The surface this binder covers, on a cytosine methyltransferase from Prevotellaceae, runs from a helix bearing hydrophobic side chains, across strands and loops rich in acidic residues, to a second helix carrying both charges. The minibinder has 94 residues and three helices.

Target: MKKGDTAYGFQDASPCLYPILKAFAKENRRHLTPCESLLWNYLRRTRSCGYHFRRQHIIGDYIVDFACVEKKLVIEIAGAYHAEPRQAADDSLRSEWLEQRGYEVIRFSNKQVLQEIENVLREIDNRIKNK

Starting binder: MRKEFRRAALEAFEEYFEKHKDKPEYFDDILRRALAFLRYSFRRNYEENLELVREAEDLINEAARKVESGDPSLDERVKRLIERILRVLRRYLQ

Here is the predicted structure of the unmutated complex.
Amino acid sequence: MKKGDTAYGFQDASPCLYPILKAFAKENRRHLTPCESLLWNYLRRTRSCGYHFRRQHIIGDYIVDFACVEKKLVIEIAGAYHAEPRQAADDSLRSEWLEQRGYEVIRFSNKQVLQEIENVLREIDNRIKNK
Amino acid sequence: MRKEFRRAALEAFEEYFEKHKDKPEYFDDILRRALAFLRYSFRRNYEENLELVREAEDLINEAARKVESGDPSLDERVKRLIERILRVLRRYLQ
């Protein structure tokens, strides 16, 4: 049943919502941020190791920054807005919804990606290897 | 996100509301669309639009609680709340 979730954390994307999310995801893929572009350049190269990362991927009613569906790993880059309390609460609800569906969610700051990319990649590798 | 894409996305939401505004069974879907628009039109610039985003979120949550109550006497109140949500979202295009 669709009702009963006060925060609108829905199941799989509703048929009427999916076309909207698809349009936003397509637009986001055409206009990645510098951090997203940098991390994507590394993640797309993992295909030869058998990992198929997708960028701006739809899961339920959410568009996540990166996902490896096979390993149920979601990677998010936290923007400069992450200190805003309502955004932090929304991020928590999103993580809970994804975790209930078997996804592990890891987050990195823009600073970590831009200035500590090797550490970011090491953590991703550690998490994905243990799945 | 380009301004032109954001305007087109809002216009599509407005058309959906106009088509279904007298059908209370669609209010849940209308509110889901409003929330998706809010989340994904301003994700990268959230702090620059904070006041408008908060206003829209408050209205969406108020309407959602009324829809969840299942009380049909609230249908006109929900419709008016959705109209206010649209007015708030249009300010993003000005």
């Amino acid at each position: 049943m669709k009702k009963g979730d006060t925060a609108y954390g829905f199941q799989d994307a509703s048929p009427c919502l999916y076309p909207i999310l698809k349009a936003f995801a397509k637009e986001n893929r055409r206009h990645l941020t510098p951090c997203e572009s940098l991390l994507w350049n590394y993640l797309r190269r993992t295909r030869s190791c058998g990992y198929h990362f997708r960028r701006q991927h739809i899961i339920g009613d959410y568009i996540v920054d990166f996902a490896c569906v096979e390993k149920k790993l979601v990677i998010e880059i936290a923007g400069a807005y992450h200190a805003e309390p309502r955004q932090a609460a929304d991020d928590s609800l999103r993580s809970e919804w994804l975790e209930q569906r078997g996804y592990e969610v890891i987050r990195f700051s823009n600073k970590q990606v831009l200035q500590e990319i090797e550490n970011v990649l090491r953590e991703i590798d550690n998490r994905i290897k243990n799945k | 996100m380009r301004k032109e894409f954001r305007r087109a996305a809002l216009e599509a939401f407005e058309e959906y509301f106009e088509k279904h505004k007298d059908k209370p069974e669609y209010f849940d879907d209308i509110l889901r669309r409003a929330l998706a628009f809010l989340r994904y039109s301003f994700r990268r610039n959230y702090e620059e639009n904070l006041e408008l985003v908060r206003e829209a979120e408050d209205l969406i949550n108020e309407a959602a609680r009324k829809v969840e109550s299942g009380d049909p006497s609230l249908d006109e109140r929900v419709k008016r709340l959705i109209e206010r949500i649209l007015r708030v979202l249009r300010r993003y295009l000005q």

All structures and binding effects here are computed, not measured, and may be mistaken. Each mutant is built on and compared with the current lead, initially the starting binder.

## Mutant 1

Four mutations come together: phenylalanine 5 to asparagine, arginine 39 to methionine, tyrosine 46 to asparagine and leucine 50 to histidine. Binder Phe5 rests on target Ala23, Phe24 and Glu27, Arg39 pairs with target Asp90, and Tyr46 and, faintly, Leu50 touch target Glu84. Does this set weaken or strengthen predicted binding?

It weakens it greatly, leaving no reliable pose. Losing two aromatic contacts and a salt bridge may be responsible.

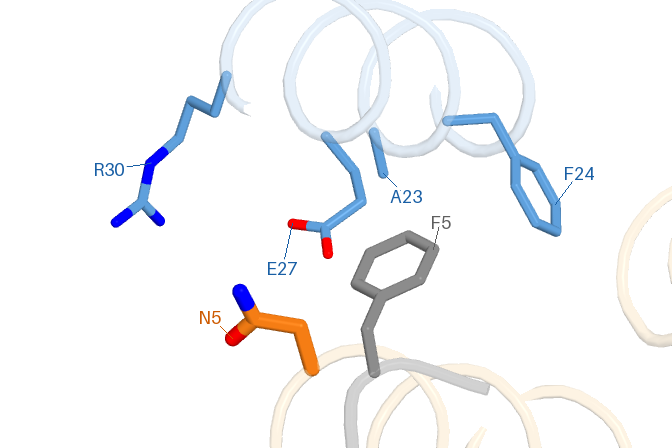
Phenylalanine 5 to asparagine on the lead's pose, near target Phe24 and Glu27, with the old side chain gray, the new orange and target residues blue. Throughout, dashed lines are the polar contacts of just the one model drawn; only those that persist from model to model count as bonds in the text.

## Mutant 2

This mutant changes methionine 1 to phenylalanine, leucine 35 to valine, tyrosine 40 to phenylalanine and leucine 50 to phenylalanine. Binder Met1 and Tyr40 both contact target Phe24, and Tyr40 hydrogen-bonds to the backbone of target Ile63; the leucines only graze the target. Does modelled binding get worse or better?

Much worse, most likely. No dependable complex emerges, so the cause cannot be assigned.

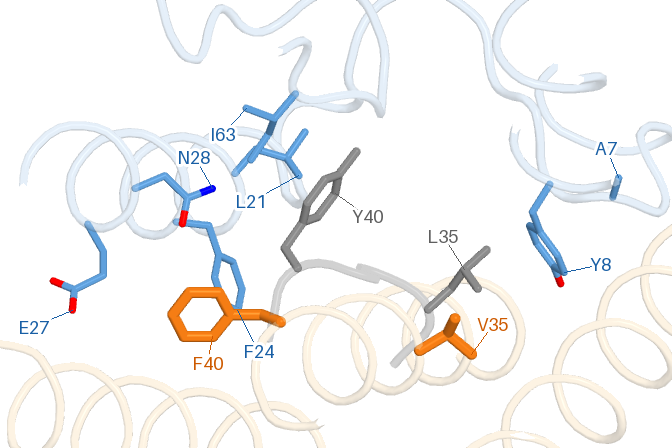
Tyrosine 40 to phenylalanine and leucine 35 to valine on the lead's pose, near target Ala7, Phe24 and Ile63.

## Mutant 3

Binder Ala64, in helix 3, makes no lasting target contact. Is alanine 64 to valine affinity-enhancing, affinity-reducing or affinity-neutral?

Affinity-enhancing, by prediction, and this becomes the current lead. Valine makes no lasting contact either, so the interface does not explain the gain.

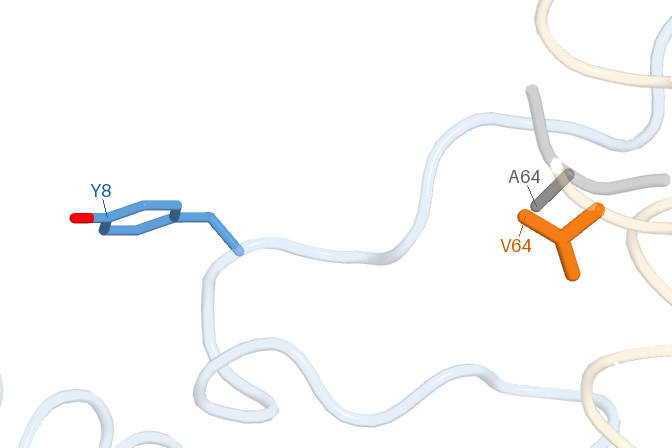
Alanine 64 to valine, with target Tyr8.

## Mutant 4

The mutations are phenylalanine 5 to tyrosine, arginine 54 to asparagine, glutamate 57 to aspartate and aspartate 58 to glutamate. Binder Phe5 lies against target Phe24, Arg54 pairs with target Glu84, and both acids pair with target Arg86. Is complex formation favored or disfavored?

Disfavored, in the model. The binder shifts: Tyr5 meets target Ala23, Lys26 and Arg30, and of the three mutated helix 3 residues only Asp57 keeps its salt bridge. The lost pairs plausibly contribute.

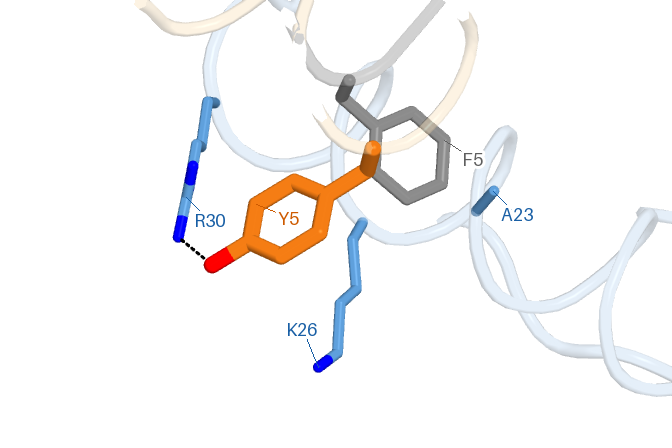
Phenylalanine 5 to tyrosine near target Ala23, Lys26 and Arg30, with the old binder laid onto the new pose.

## Mutant 5

Binder Glu47, in the loop after helix 2, hydrogen-bonds to the target backbone at Ala80 and Tyr81. Does glutamate 47 to proline weaken or strengthen binding?

It sharply weakens predicted binding, and the binder has no convincing placement. Proline cannot make those side-chain bonds and may also distort the loop.

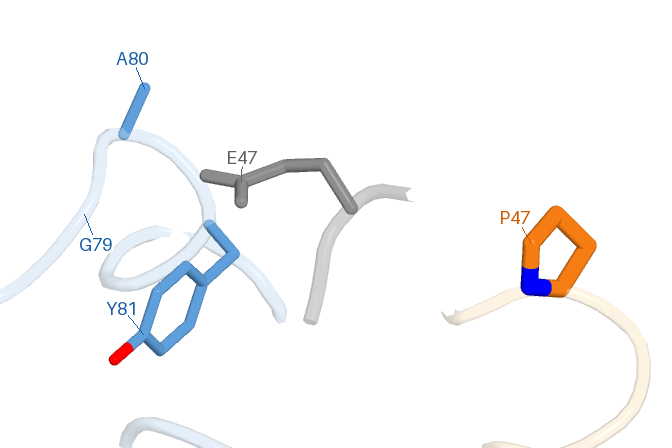
Glutamate 47 to proline on the lead's pose, near target Ala80 and Tyr81.

## Mutant 6

This set is arginine 2 to tyrosine, tyrosine 40 to phenylalanine, arginine 44 to tyrosine and glutamate 57 to histidine. Binder Arg2, Arg44 and Glu57 pair with target Glu27, Glu36 and Arg86 respectively, while Tyr40 bonds to the target backbone. Should we expect worse or better binding?

Far worse, most likely, with no trustworthy pose. Removing three charge pairs at once is a plausible cause.

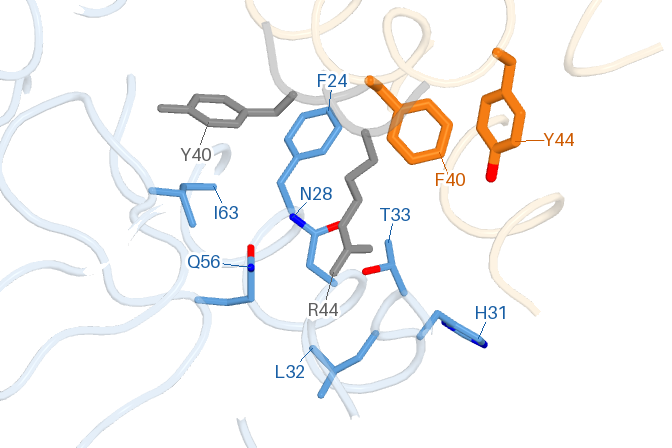
Tyrosine 40 to phenylalanine and arginine 44 to tyrosine on the lead's pose, near target Phe24, Asn28 and Ile63.

## Mutant 7

Here arginine 2 to serine joins phenylalanine 5 to valine, phenylalanine 37 to tyrosine and tyrosine 46 to proline. Binder Arg2 pairs with target Glu27, both phenylalanines touch target Phe24, and Tyr46 meets target Tyr81. Is the combination affinity-enhancing, reducing or neutral?

Strongly affinity-reducing, as computed. The pose is uncertain, and no single mutation can be blamed.

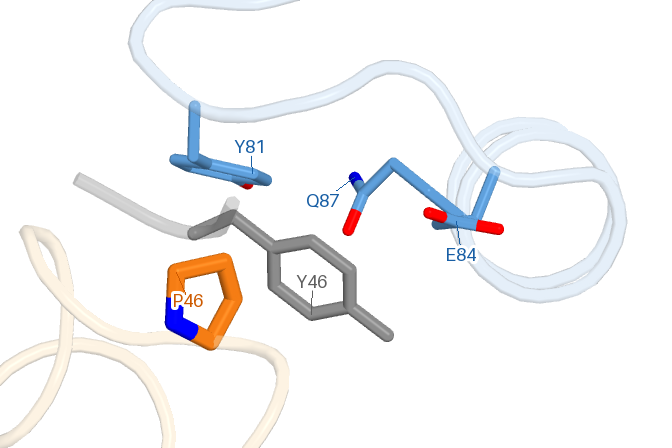
Tyrosine 46 to proline, with target Tyr81, Glu84 and Gln87.

## Mutant 8

Binder Arg43, on helix 2, forms salt bridges with target Asp65 and Glu76. Is complex formation favored or disfavored by arginine 43 to asparagine?

Heavily disfavored in the prediction, which gives no settled pose. A short, neutral amide probably leaves these two acids without their partner.

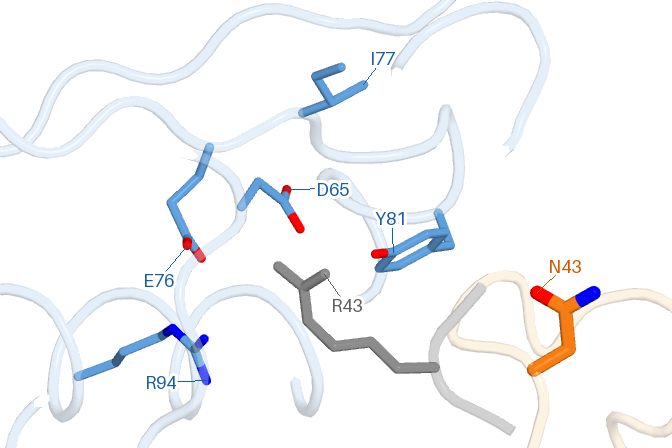
Arginine 43 to asparagine on the lead's pose, near target Asp65 and Glu76.

## Mutant 9

Binder Glu57, on helix 3, pairs with target Arg86. Does glutamate 57 to tryptophan weaken or strengthen binding?

It strengthens predicted binding and joins Val64 in the current lead. Trp57 lies against target Arg86 and Asp90, although binder Arg43 loses its bridge to target Glu76. A broad ring covering arginine may be worth more than a salt bridge competing with water.

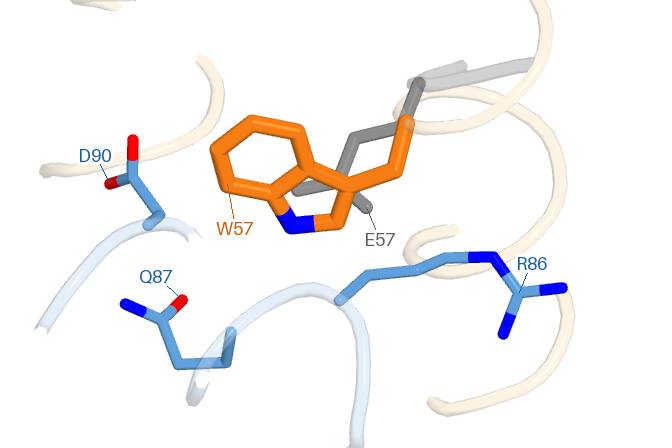
Glutamate 57 to tryptophan, with target Arg86, Gln87 and Asp90.

## Mutant 10

Binder Phe5, on helix 1, spans target Ala23, Phe24 and Glu27. Does binding get worse or better with phenylalanine 5 to isoleucine?

Worse, the model suggests. Ile5 reaches only target Glu27, binder Met1 loses its packing, and Arg2 loses a backbone hydrogen bond. With these neighbors, the smaller side chain apparently cannot replace the ring.

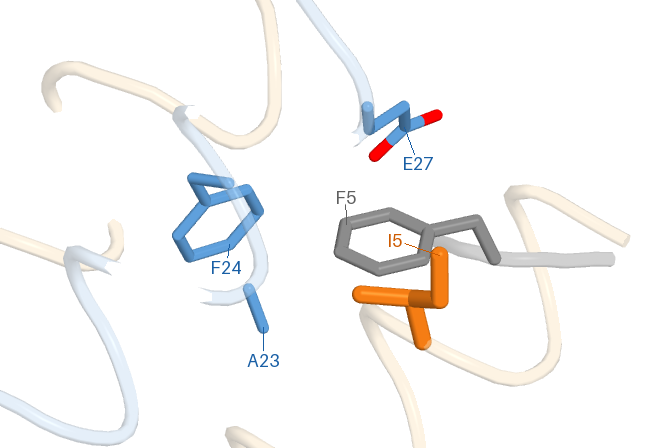
Phenylalanine 5 to isoleucine, with target Ala23, Phe24 and Glu27.

## Mutant 11

The mutations are phenylalanine 5 to valine, phenylalanine 13 to isoleucine, arginine 33 to alanine and tyrosine 46 to proline. Binder Phe5 covers target Ala23, Phe24 and Glu27, Phe13 has no persistent contact, Arg33 touches target Ile20, and Tyr46 meets target Tyr81 and Glu84. Is this affinity-enhancing, reducing or neutral?

Strongly affinity-enhancing, by prediction, and all four enter the current lead. Val5 touches target Phe24 and Glu27, Ile13 reaches target Cys16 and Ile20, Ala33 meets target Cys16 and Leu17, and Pro46 retains target Tyr81. Binder Arg6 and Ala9 also gain contact with target Phe24.

Smaller side chains may let helices 1 and 2 settle closer to this hydrophobic patch. No mutation earns the credit alone, and Val5 and Pro46 also occur in mutant 7, so context seems to matter.

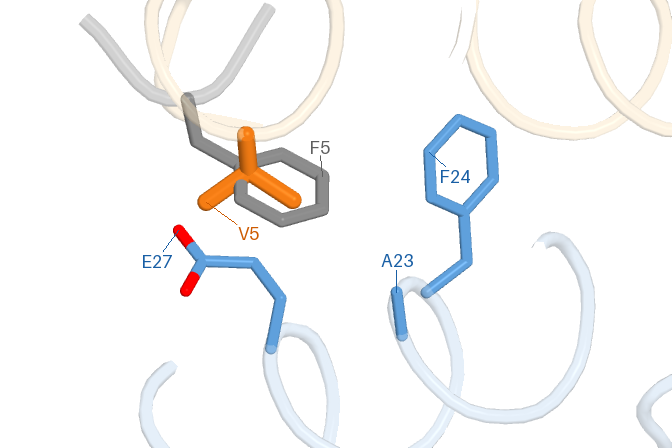
Phenylalanine 5 to valine, with target Ala23, Phe24 and Glu27.

## Mutant 12

Binder Ile30, on helix 2, just brushes target Cys16. Is complex formation favored or disfavored by isoleucine 30 to lysine?

Strongly disfavored, as modelled. Lys30 finds no stable partner, binder Ile13 leaves target Cys16, and Arg2 loses its backbone bond to target Glu27. A charge here may upset the packing that positions helix 1.

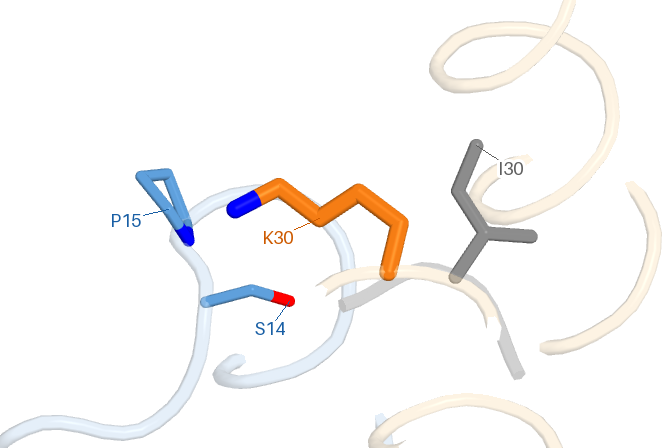
Isoleucine 30 to lysine near target Ser14 and Pro15, with the old binder laid onto the new pose.

## Mutant 13

In the current lead, Arg43 bridges target Asp65 and Glu76 and bonds to the backbone of target Ile77. Does arginine 43 to lysine weaken or strengthen binding?

Neither; predicted binding is about steady, and arginine stays. Lysine keeps both salt bridges without the backbone bond. Set beside the asparagine result, this suggests that a long, positive side chain is what counts.

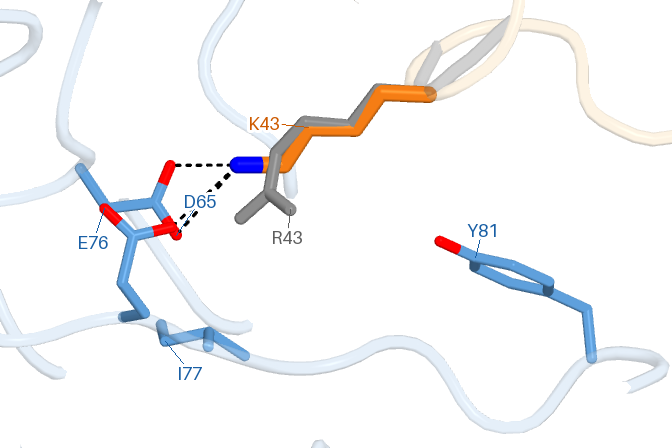
Arginine 43 to lysine, with target Asp65, Glu76 and Ile77.

## Mutant 14

Binder Tyr40 nestles among target Phe24, Tyr62 and Ile63, bonding to the backbone of the last. Is binding expected to get worse or better with tyrosine 40 to glutamine?

Most likely neither, so tyrosine remains. Gln40 still touches target Phe24 and Ile63, and a new hydrogen bond to target Asn28 may offset what is lost.

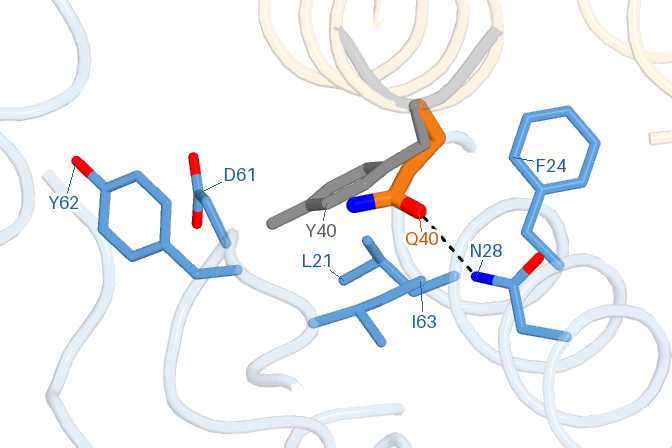
Tyrosine 40 to glutamine, with target Phe24, Asn28, Tyr62 and Ile63.

## Mutant 15

This mutant combines isoleucine 30 to tyrosine, arginine 39 to valine, tyrosine 40 to glutamine and proline 46 to threonine. Binder Ile30 skims target Cys16, Arg39 engages target Asp61, Tyr62 and Asp90, Tyr40 bonds to target Ile63, and Pro46 touches target Tyr81. Is it affinity-enhancing, reducing or neutral?

Markedly affinity-reducing, as computed. Tyr30 and Thr46 hold no contact, Val39 scarcely reaches target Asp90, and Gln40 stays against target Phe24 and Ile63. Since Gln40 alone is tolerated, the other three are likelier causes.

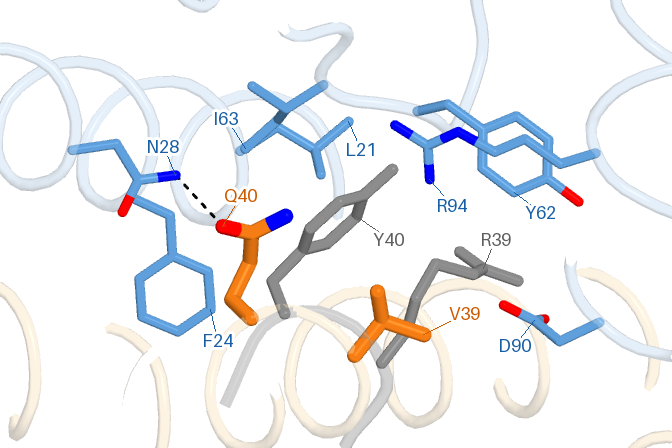
Tyrosine 40 to glutamine and arginine 39 to valine, with target Phe24, Tyr62, Ile63 and Asp90.

## Mutant 16

The set is arginine 39 to valine, phenylalanine 42 to valine, arginine 44 to lysine and aspartate 58 to glutamate. Binder Arg39, Arg44 and Asp58 pair with target Asp90, Glu36 and Arg86 respectively, and Phe42 leans on target Glu84 and Gln87. Is complex formation favored or disfavored?

Greatly disfavored in the model, with no credible pose. The valines may remove too much reach and charge, though neither is tested alone.

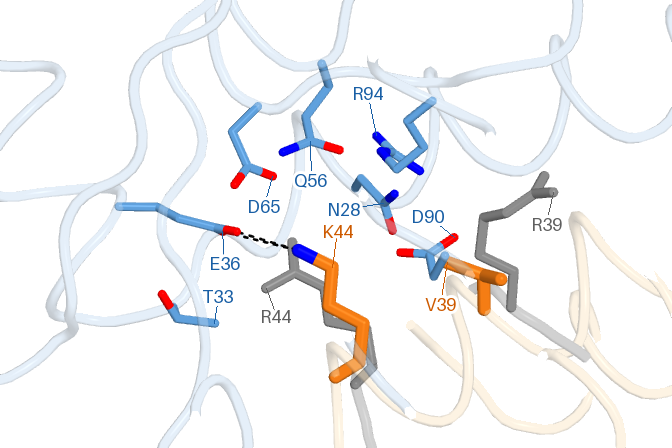
Arginine 44 to lysine and arginine 39 to valine on the lead's pose, near target Asn28, Glu36 and Asp90.

## Mutant 17

Binder Arg2 holds target Glu27 through a salt bridge and a backbone hydrogen bond, but sits near the like charge of target Arg30. Does arginine 2 to lysine weaken or strengthen binding?

Neither; modelled binding hardly moves, and arginine is kept. Lys2 only grazes target Glu27 and His31, suggesting that the salt bridge adds little, perhaps because repulsion offsets it.

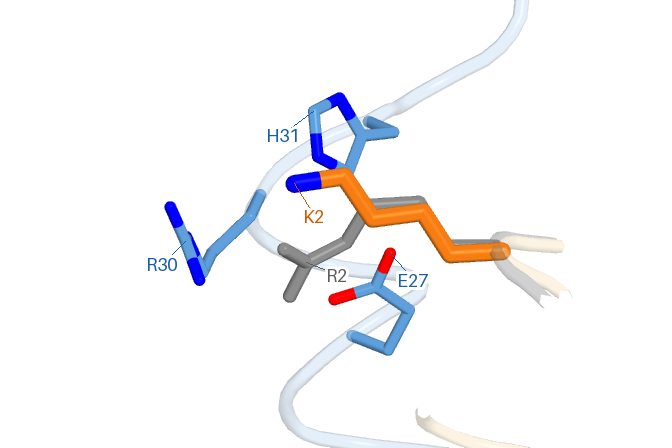
Arginine 2 to lysine, with target Glu27, Arg30 and His31.

## What the target wants

The best design overall is mutant 11, predicted to bind far better than the start. It carries Val5, Ile13, Ala33, Pro46, Trp57 and Val64.

Final binder: MRKEVRRAALEAIEEYFEKHKDKPEYFDDILRAALAFLRYSFRRNPEENLELVREAWDLINEAVRKVESGDPSLDERVKRLIERILRVLRRYLQ

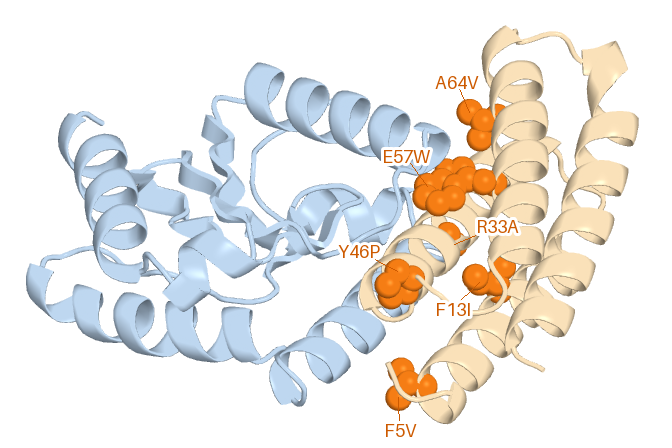
The final complex, with the target pale blue, the binder pale orange and side chains that differ from the start as orange spheres.

The predictions favor close hydrophobic packing over target Cys16, Leu17, Ile20 and Phe24, supplied as a group by compact side chains at binder positions 5, 9, 13 and 33. In the middle, they favor arginine or lysine at binder position 43, facing target Asp65 and Glu76, and either tyrosine or glutamine at 40, where both can pack and hydrogen-bond. Binder Arg39 and Arg44 complement target Asp90 and Glu36, although the evidence for keeping them comes from combined mutations. On helix 3, tryptophan at 57 is favored against target Arg86, and valine at 64 helps for reasons the contacts leave open.

The predictions argue against a short, neutral residue at binder position 43, lysine at 30, proline at 47, and shrinking Phe5 to isoleucine on its own. They also disfavor sets of mutations that remove several salt bridges at once.